Researcher: The target is aminoglycoside 2'-N-acetyltransferase from Mycobacteriales: MLRAFLFDAFDGDFTDSDFDHCLGGVHVFADDTVGIVGHASVVQRQLIVGQTVLRAGYVEAVAVASRRRREGIGDAVMARVDDIVVGAYDLGALGASDDGRPLYRRRGWEPWRGPLGVLTPDGVRPTVDDEDSILVLRTPTHRYLDTMQPLICDPRAGSAW

The starting binder is a nanobody: QVQLVESGGGLVQAGGSLRLSCAASGYDFGKYASGWFRQAPGKEREGVAAMWSEYDFTLYADSVKGRFTISRDKGKNTVYLQMDSLKPEDTATYYCAAGNTRGWLKGWDHWGQGTQVTVSS

Structure prediction before any mutation:
């Protein structure tokens, strides 16, 4: 079961909101004879960069079974994620944990450097807790994005990023 | 050399207004970020308002939204903080900041010396 896998892979630090965020996207699985050993989800979001709204492939719930870590499974899952993002979206985006950050950086995901916020009915609100944790992947159609610009996410229930 | 000079602080009664100014030399507020921060005794410094003039973009802390307005005077290379409907909890030292910033709280490389705002009840 995907929920149980994710709950275990995040050492119980995985809320119902986190699970809801990864639903409705494209799921990438790695399986063995026992079950799921790797996962990532690519969910469409609309991100505002400066004055432009971009279709983002937003990556959620990147996880590898604790018993199978350090075997290249995370890299294999993210290779497929990168292909989906490049083929179907204007950019990729994700919120990186400390543990996942080296993997994403090795694959060419780079930190967003400008201000971060979320669109609300009252305007844009800063998302302070997410500074330095948002990484993006450029695509061929938007290879020259200025990462110093504001990056504003669409609203959702739970964490904005 | 970047220099930021704040002015306009003082004592004001609750409900009143103040306008802070930050004049810059060696720095172009029209191209780079400007911001206002504040720190009350015994508390961490917090962001109040920020402006990215090149992108026509501003952000405000929830606690001041609707009461404070950040703005810029192109001709004077000066950034302002208009503070209306002031409350005792707005009492703090207010700092002007500048940087080729990476976000709301980070990337602010240059700071003024601060100006005291005291709001009495």
């Amino acid at each position: 079961m995907l929920r149980a896998f994710l709950f275990d892979a995040f050492d119980g630090d995985f809320t119902d909101s986190d699970f809801d965020h990864c639903l409705g996207g494209v799921h990438v699985f790695a399986d063995d004879t026992v079950g799921i050993v790797g996962h990532a989800s690519v969910v469409q979001r609309q991100l505002i960069v400066g004055q432009t709204v971009l279709r983002a492939g937003y990556v959620e719930a990147v996880a590898v079974a604790s018993r199978r870590r350090r075997e290249g499974i995370g890299d294999a899952v993210m290779a497929r994620v990168d292909d989906i993002v490049v083929g179907a979206y204007d950019l990729g985006a994700l919120g990186a944990s400390d543990d996942g950050r080296p993997l994403y950086r090795r694959r060419g995901w780079e930190p967003w450097r400008g201000p971060l916020g979320v669109l609300t009915p009252d305007g844009v609100r800063p998302t302070v807790d997410d500074e330095d944790s948002i990484l993006v992947l450029r695509t061929p159609t938007h290879r020259y994005l200025d990462t110093m610009q504001p990056l504003i996410c669409d609203p959702r229930a739970g964490s904005a990023w | 050399q970047v220099q930021l000079v704040e002015s306009g602080g003082g004592l004001v009664q609750a409900g009143g207004s103040l306008r802070l100014s930050c004049a810059a030399s060696g720095y172009d507020f029209g191209k780079y970020a400007s911001g206002w921060f504040r720190q009350a005794p015994g508390k961490e410094r917090e962001g109040v308002a920020a402006m990215w003039s090149e992108y026509d973009f501003t952000l405000y802390a929830d606690s001041v939204k609707g009461r404070f307005t950040i703005s810029r005077d192109k001709g004077k290379n000066t950034v302002y903080l208009q503070m209306d409907s002031l409350k005792p909890e707005d009492t703090a030292t207010y700092y002007c900041a500048a940087g080729n910033t990476r976000g709301w709280l980070k990337g602010w490389d240059h700071w003024g010396q601060g100006t005291q705002v005291t709001v009495s009840s």

Where do they meet?

Modeller: On a mostly loop-built patch of the enzyme. The structures and binding effects are all computed, not measured, and may be mistaken. Numbering runs sequentially along each chain, with no antibody scheme.

The binder's CDR2 loop lays Trp52, Tyr55, Phe57 and Leu59 over a largely nonpolar surface that includes target Pro115, Val124, Pro126, Pro150 and Ile152. Its CDR3 loop reaches target Arg113, Pro126, Val128, Glu131 and Asp132.

Researcher: Is F57Y+G103D bad news for binding?

Modeller: Yes, predicted binding suffers. Binder Phe57 originally rests against target Pro115, Val124, Pro150 and Ile152, while binder Gly103 grazes the target's Arg113 to Pro115 stretch and Glu131. The swaps add a hydroxyl near nonpolar groups and an acid near an acid. Either might hurt, but the mutant cannot be placed reliably.

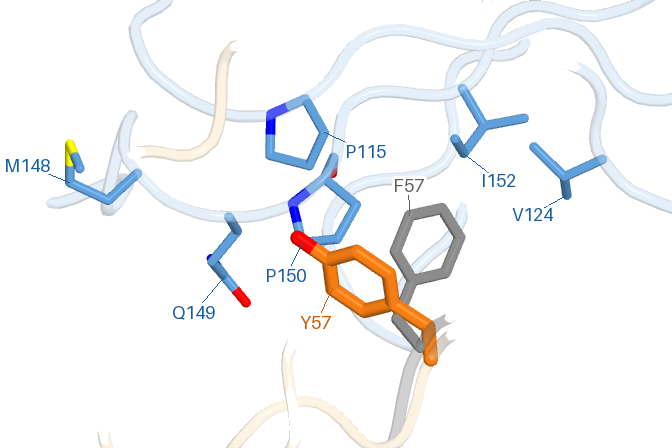
F57Y is overlaid on the earlier pose near target Pro115, Val124, Pro150 and Ile152, with the old side chain gray, the new one orange and target residues blue. Throughout, dashed lines are the polar contacts of just the one model drawn; a bond that most other predictions lack is treated as absent in the text.

Researcher: How is the thermodynamic favourability of binding affected by F57I+R102Y?

Modeller: It is predicted to go down. Isoleucine keeps binder position 57 hydrophobic but gives up the flat ring, and tyrosine replaces the CDR3 arginine that lies against target Arg113. The new contacts are uncertain, and neither swap can be blamed separately.

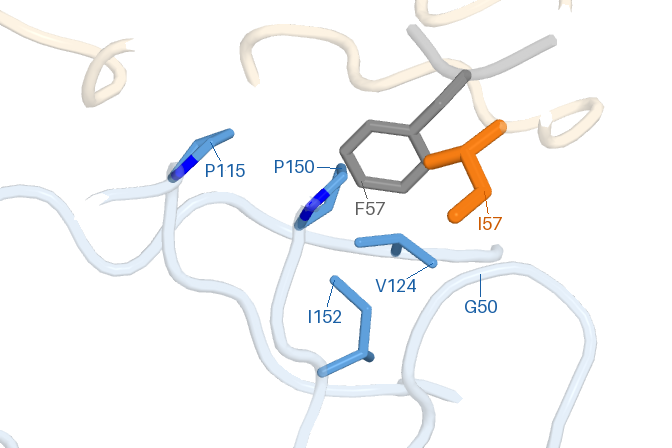
F57I is shown with target Pro115, Val124, Pro150 and Ile152.

Researcher: True or false: compared with the running best, Y55W+L59S+G103T changes binding very little.

Modeller: False; modelled binding deteriorates. Binder Tyr55 starts out hydrogen-bonded to target Asp146, and binder Leu59 covers target Val124 and Pro126. Tryptophan lacks tyrosine's hydroxyl, serine offers little nonpolar surface, and threonine restricts the backbone more than glycine. Without a dependable pose, all three remain suspects.

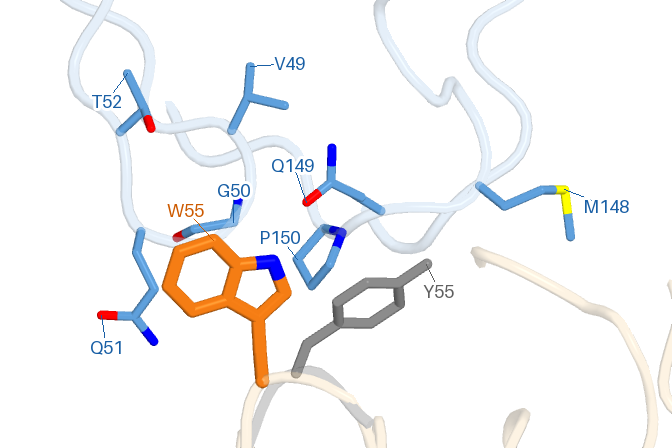
Y55W is overlaid on the earlier pose beside target Met148, Gln149 and Pro150.

Researcher: Is binding impaired by G103D alone?

Modeller: Yes, it is predicted to be impaired. No clear bound arrangement emerges, but the original glycine sits near target Glu131, so repulsion between acids is plausible. This swap could account for the earlier F57Y+G103D loss, which leaves the effect of that tyrosine unresolved.

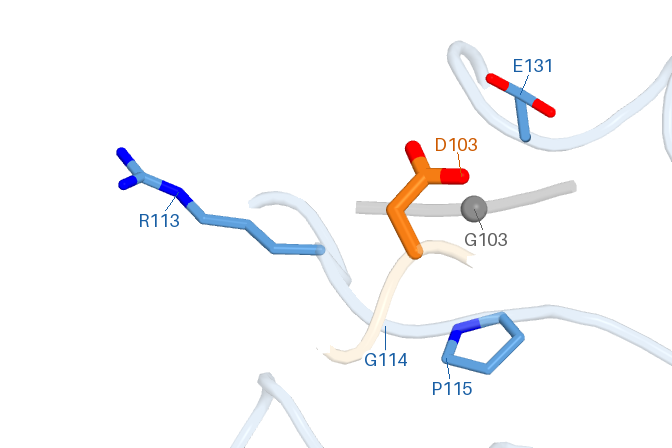
G103D is shown with target Arg113, Gly114, Pro115 and Glu131.

Researcher: True or false: R102E+W104P strengthens binding.

Modeller: False; computed binding gets weaker. Binder Trp104 leans on target Pro126 and Val128, and its backbone hydrogen-bonds to target Glu131. Proline has neither the broad ring nor a backbone NH, while R102E reverses a charge beside target Arg113. The mutant's placement is too uncertain to say which matters.

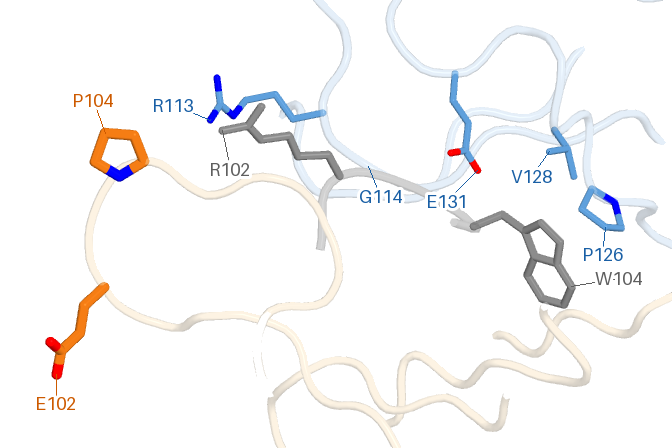
R102E+W104P is overlaid on the earlier pose near target Arg113, Pro126, Val128 and Glu131.

Researcher: Frankly, does F57M+G103N spell trouble for binding?

Modeller: Yes, binding is expected to suffer. A flexible methionine replaces the binder's ring on the nonpolar patch, and asparagine adds bulk where glycine only brushes the target. There is no trustworthy picture of either new side chain.

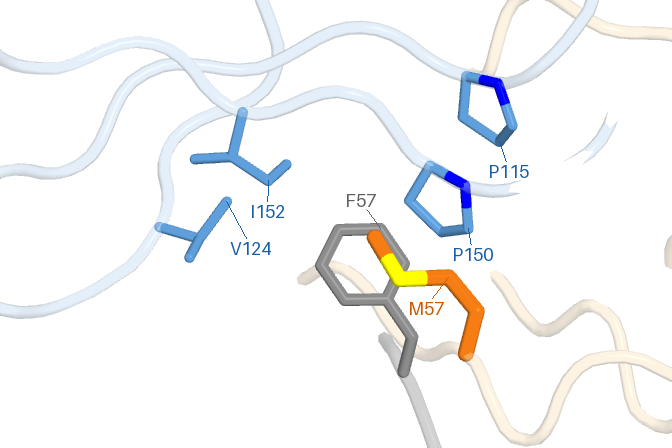
F57M is shown among target Pro115, Val124, Pro150 and Ile152.

Researcher: What does F57Q do to the favourability of binding?

Modeller: It goes down in the prediction, so the starting design remains the running best. Here binder position 57 changes alone. Glutamine's contacts are unresolved, but a polar amide is probably a poor substitute for a phenyl ring against the target's prolines, valine and isoleucine.

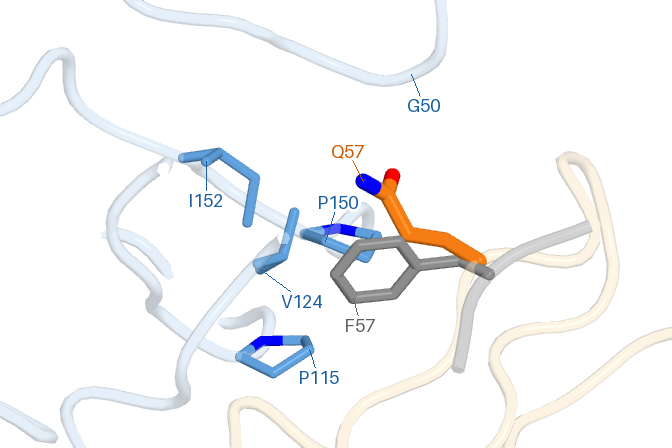
F57Q is shown with target Pro115, Val124, Pro150 and Ile152.

Researcher: True or false: G103R+K106H makes little difference relative to the running best.

Modeller: False; predicted binding improves, and this mutant becomes the running best. Where glycine made only glancing contact, binder Arg103 hydrogen-bonds to the backbones of target Gly114 and Glu131, lies against that glutamate, and forms a salt bridge with target Asp132. Binder His106 loses the lysine's bridge to that aspartate and merely skims target Glu131.

Elsewhere, binder Tyr55 gains a hydrogen bond to the target's Met148 backbone, and binder Arg102 reaches target Pro115. The new arginine looks like the source of the gain, although the swaps arrive together.

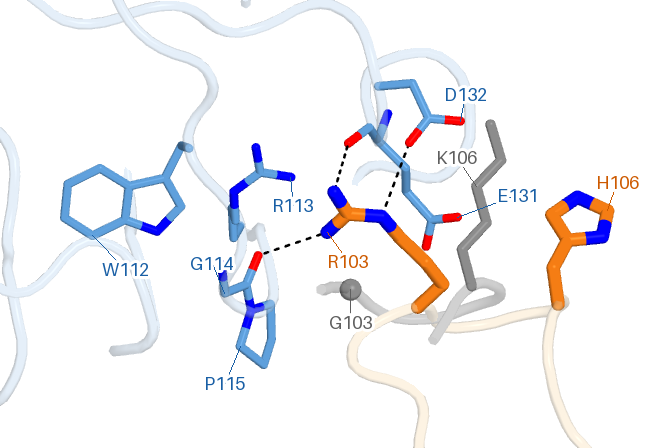
G103R+K106H is shown with target Arg113, Gly114, Glu131 and Asp132.

Researcher: Does L59I+H106S impair binding?

Modeller: Yes, severely, according to the prediction. Isoleucine branches closer to the backbone than binder Leu59 and might fit less well over target Val124 and Pro126. Serine shortens a binder side chain that hardly reaches target Glu131. With no reliable pose, the contacts don't explain so large a loss.

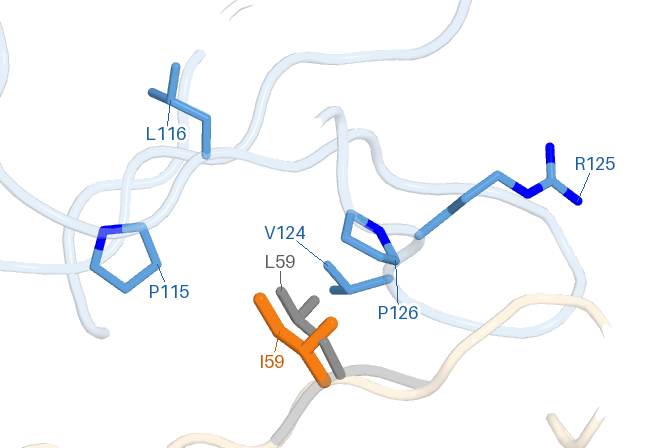
L59I is shown beside target Val124, Arg125 and Pro126.

Researcher: True or false: E54I+T101N+R103G tightens binding.

Modeller: False; modelled binding gets much weaker, and the mutant has no settled placement. Binder Glu54 in CDR2 and Thr101 in CDR3 have no consistent target contacts to lose. R103G removes the side chain linking the target's Gly114 backbone to its acidic pair, making it the likeliest cause.

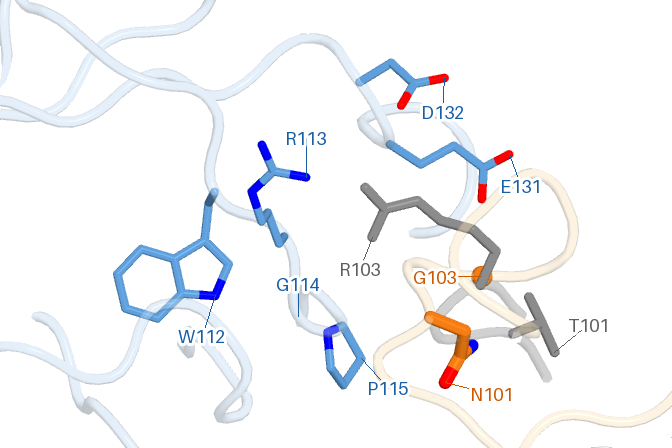
T101N+R103G is shown with target Arg113, Gly114, Glu131 and Asp132.

Researcher: Is Y55R+R103N+L105F bad news for binding?

Modeller: Yes, predicted binding suffers badly. In the running best, binder Tyr55 lies along target Met148, Gln149 and Pro150, and binder Leu105 touches target Val128. Both are replaced, while asparagine lacks the reach and charge of binder Arg103. The new geometry is unclear, so the loss cannot be divided among them.

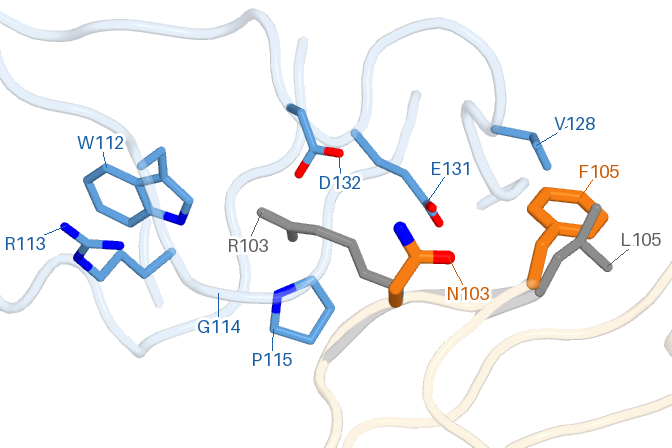
R103N+L105F is overlaid on the earlier pose near target Gly114, Val128, Glu131 and Asp132.

Researcher: How does the thermodynamic favourability of binding respond to H106R?

Modeller: It is predicted to go up, and the swap joins the running best. Histidine only grazes target Glu131, whereas binder Arg106 forms salt bridges with both target Glu131 and Asp132. A long, dependably positive side chain appears to suit this acidic pair. The gain comes even though binder Lys65, in the framework, loses its contact with target Gly123 and its hydrogen bond to the target's Val124 backbone.

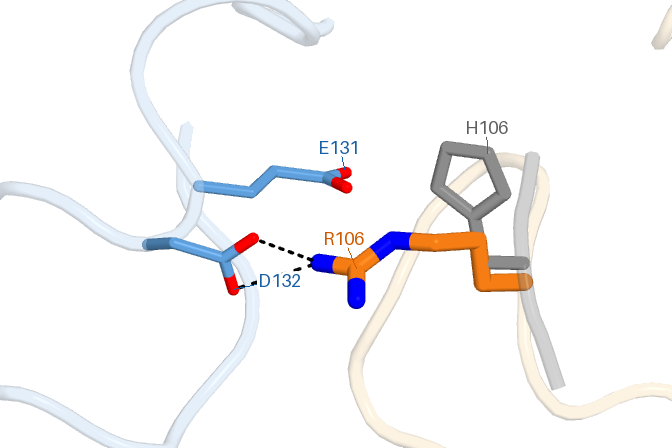
H106R is shown with target Glu131 and Asp132.

Researcher: True or false: N100D leaves binding close to that of the running best.

Modeller: False; computed binding deteriorates sharply. Binder position 100, in CDR3, makes no steady target contact before or after, yet other contacts shift. Binder Tyr55 loses its bond to the target's Met148 backbone, binder Phe57 leaves target Val124, and binder Arg102 leaves target Pro115, although binder Lys65 regains its backbone bond. The added negative charge may disturb the arginine-rich loop or weaken its attraction to the target's acids.

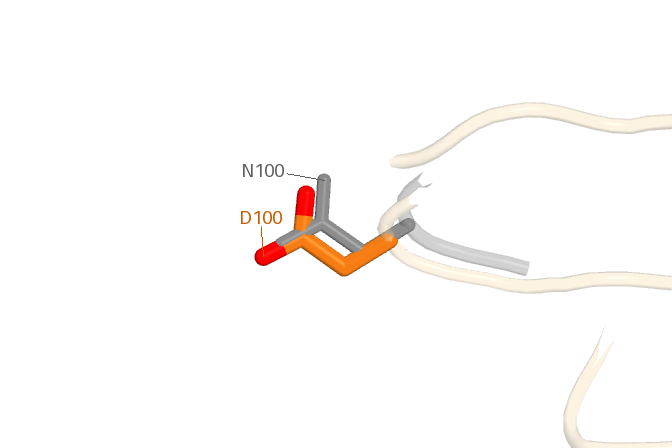
N100D is shown with no target residue near enough to be drawn.

Researcher: Is binding impaired by R103G on its own?

Modeller: Yes, predicted binding is greatly impaired. In the running best, binder Arg103 hydrogen-bonds to the backbones of target Arg113, Gly114 and Glu131 and pairs with target Asp132. Glycine has no side chain to do this, and no convincing pose remains. This isolates the arginine's importance and suggests that it anchors CDR3 across two target loops.

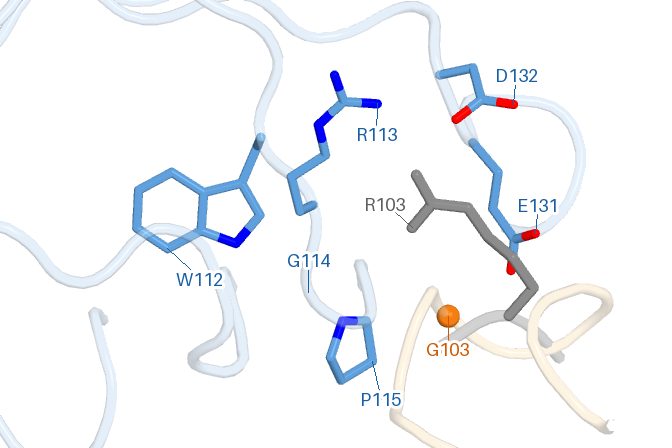
R103G is shown with target Arg113, Gly114, Glu131 and Asp132.

Researcher: True or false: R106F strengthens binding.

Modeller: False; binding is predicted to get far weaker. The salt bridges from binder Arg106 to target Glu131 and Asp132 disappear, and phenylalanine just brushes the glutamate. Bulk apparently cannot stand in for positive charge here, which agrees with histidine's weaker showing.

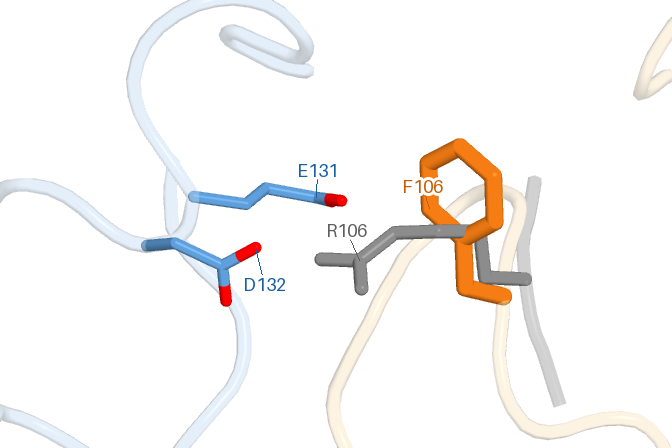
R106F is shown beside target Glu131 and Asp132.

Researcher: Plainly put, is F29L+R102N+L105S bad news for binding?

Modeller: No, good news: predicted binding rises, and all three swaps are kept. Where arginine lay against target Arg113, binder Asn102 hydrogen-bonds to that residue's backbone, still touching target Gly114 and Pro115. Binder Leu105 was by now scarcely reaching target Val128; serine instead hydrogen-bonds to target Glu131 through both backbone and side chain. Binder Tyr55 also gains contact with target Pro115.

Binder position 29, in CDR1, makes no lasting contact with either side chain. The new hydrogen bonds plausibly explain the gain, but no swap is isolated.

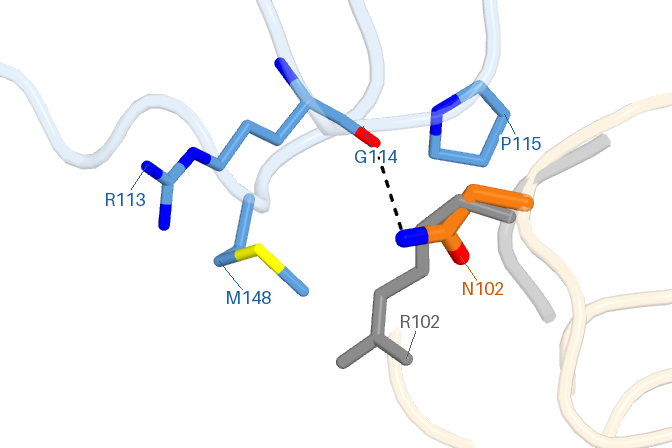
R102N is shown with target Arg113, Gly114, Pro115 and Met148.

Researcher: Which design is best overall?

Modeller: The one carrying F29L+R102N+G103R+L105S+K106R relative to the start: QVQLVESGGGLVQAGGSLRLSCAASGYDLGKYASGWFRQAPGKEREGVAAMWSEYDFTLYADSVKGRFTISRDKGKNTVYLQMDSLKPEDTATYYCAAGNTNRWSRGWDHWGQGTQVTVSS

Its predicted binding is far better than the starting design's, with moderate confidence in the modelled interface.

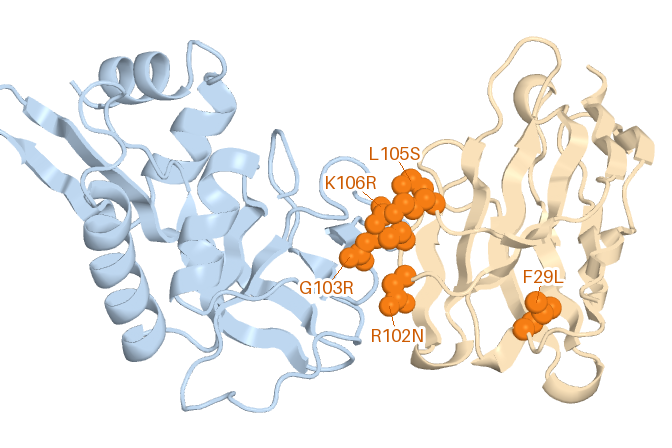
The final complex has the target in pale blue and the binder in pale orange, with side chains that differ from the start as orange spheres.

Researcher: So what does this target want from a binder?

Modeller: The predictions favour arginines at binder positions 103 and 106, facing target Glu131 and Asp132, with the first also bonding to the target's backbone from Trp112 to Gly114. Single swaps support both. Small polar residues at binder positions 102 and 105 add hydrogen bonds, though they are supported only together with F29L.

They also favour keeping the nonpolar cover, most clearly binder Phe57 over target Pro115, Val124, Pro150 and Ile152. Binder Tyr55, Leu59 and Trp104 extend it, but are only ever changed alongside other residues. Binder Trp52 on target Pro115, and the framework salt bridge from binder Asp62 to target Arg125, remain untested.

They disfavour a polar replacement such as glutamine at binder position 57, short or uncharged residues in place of either arginine, and aspartate at binder positions 100 or 103, even though position 100 has no steady contact with the target.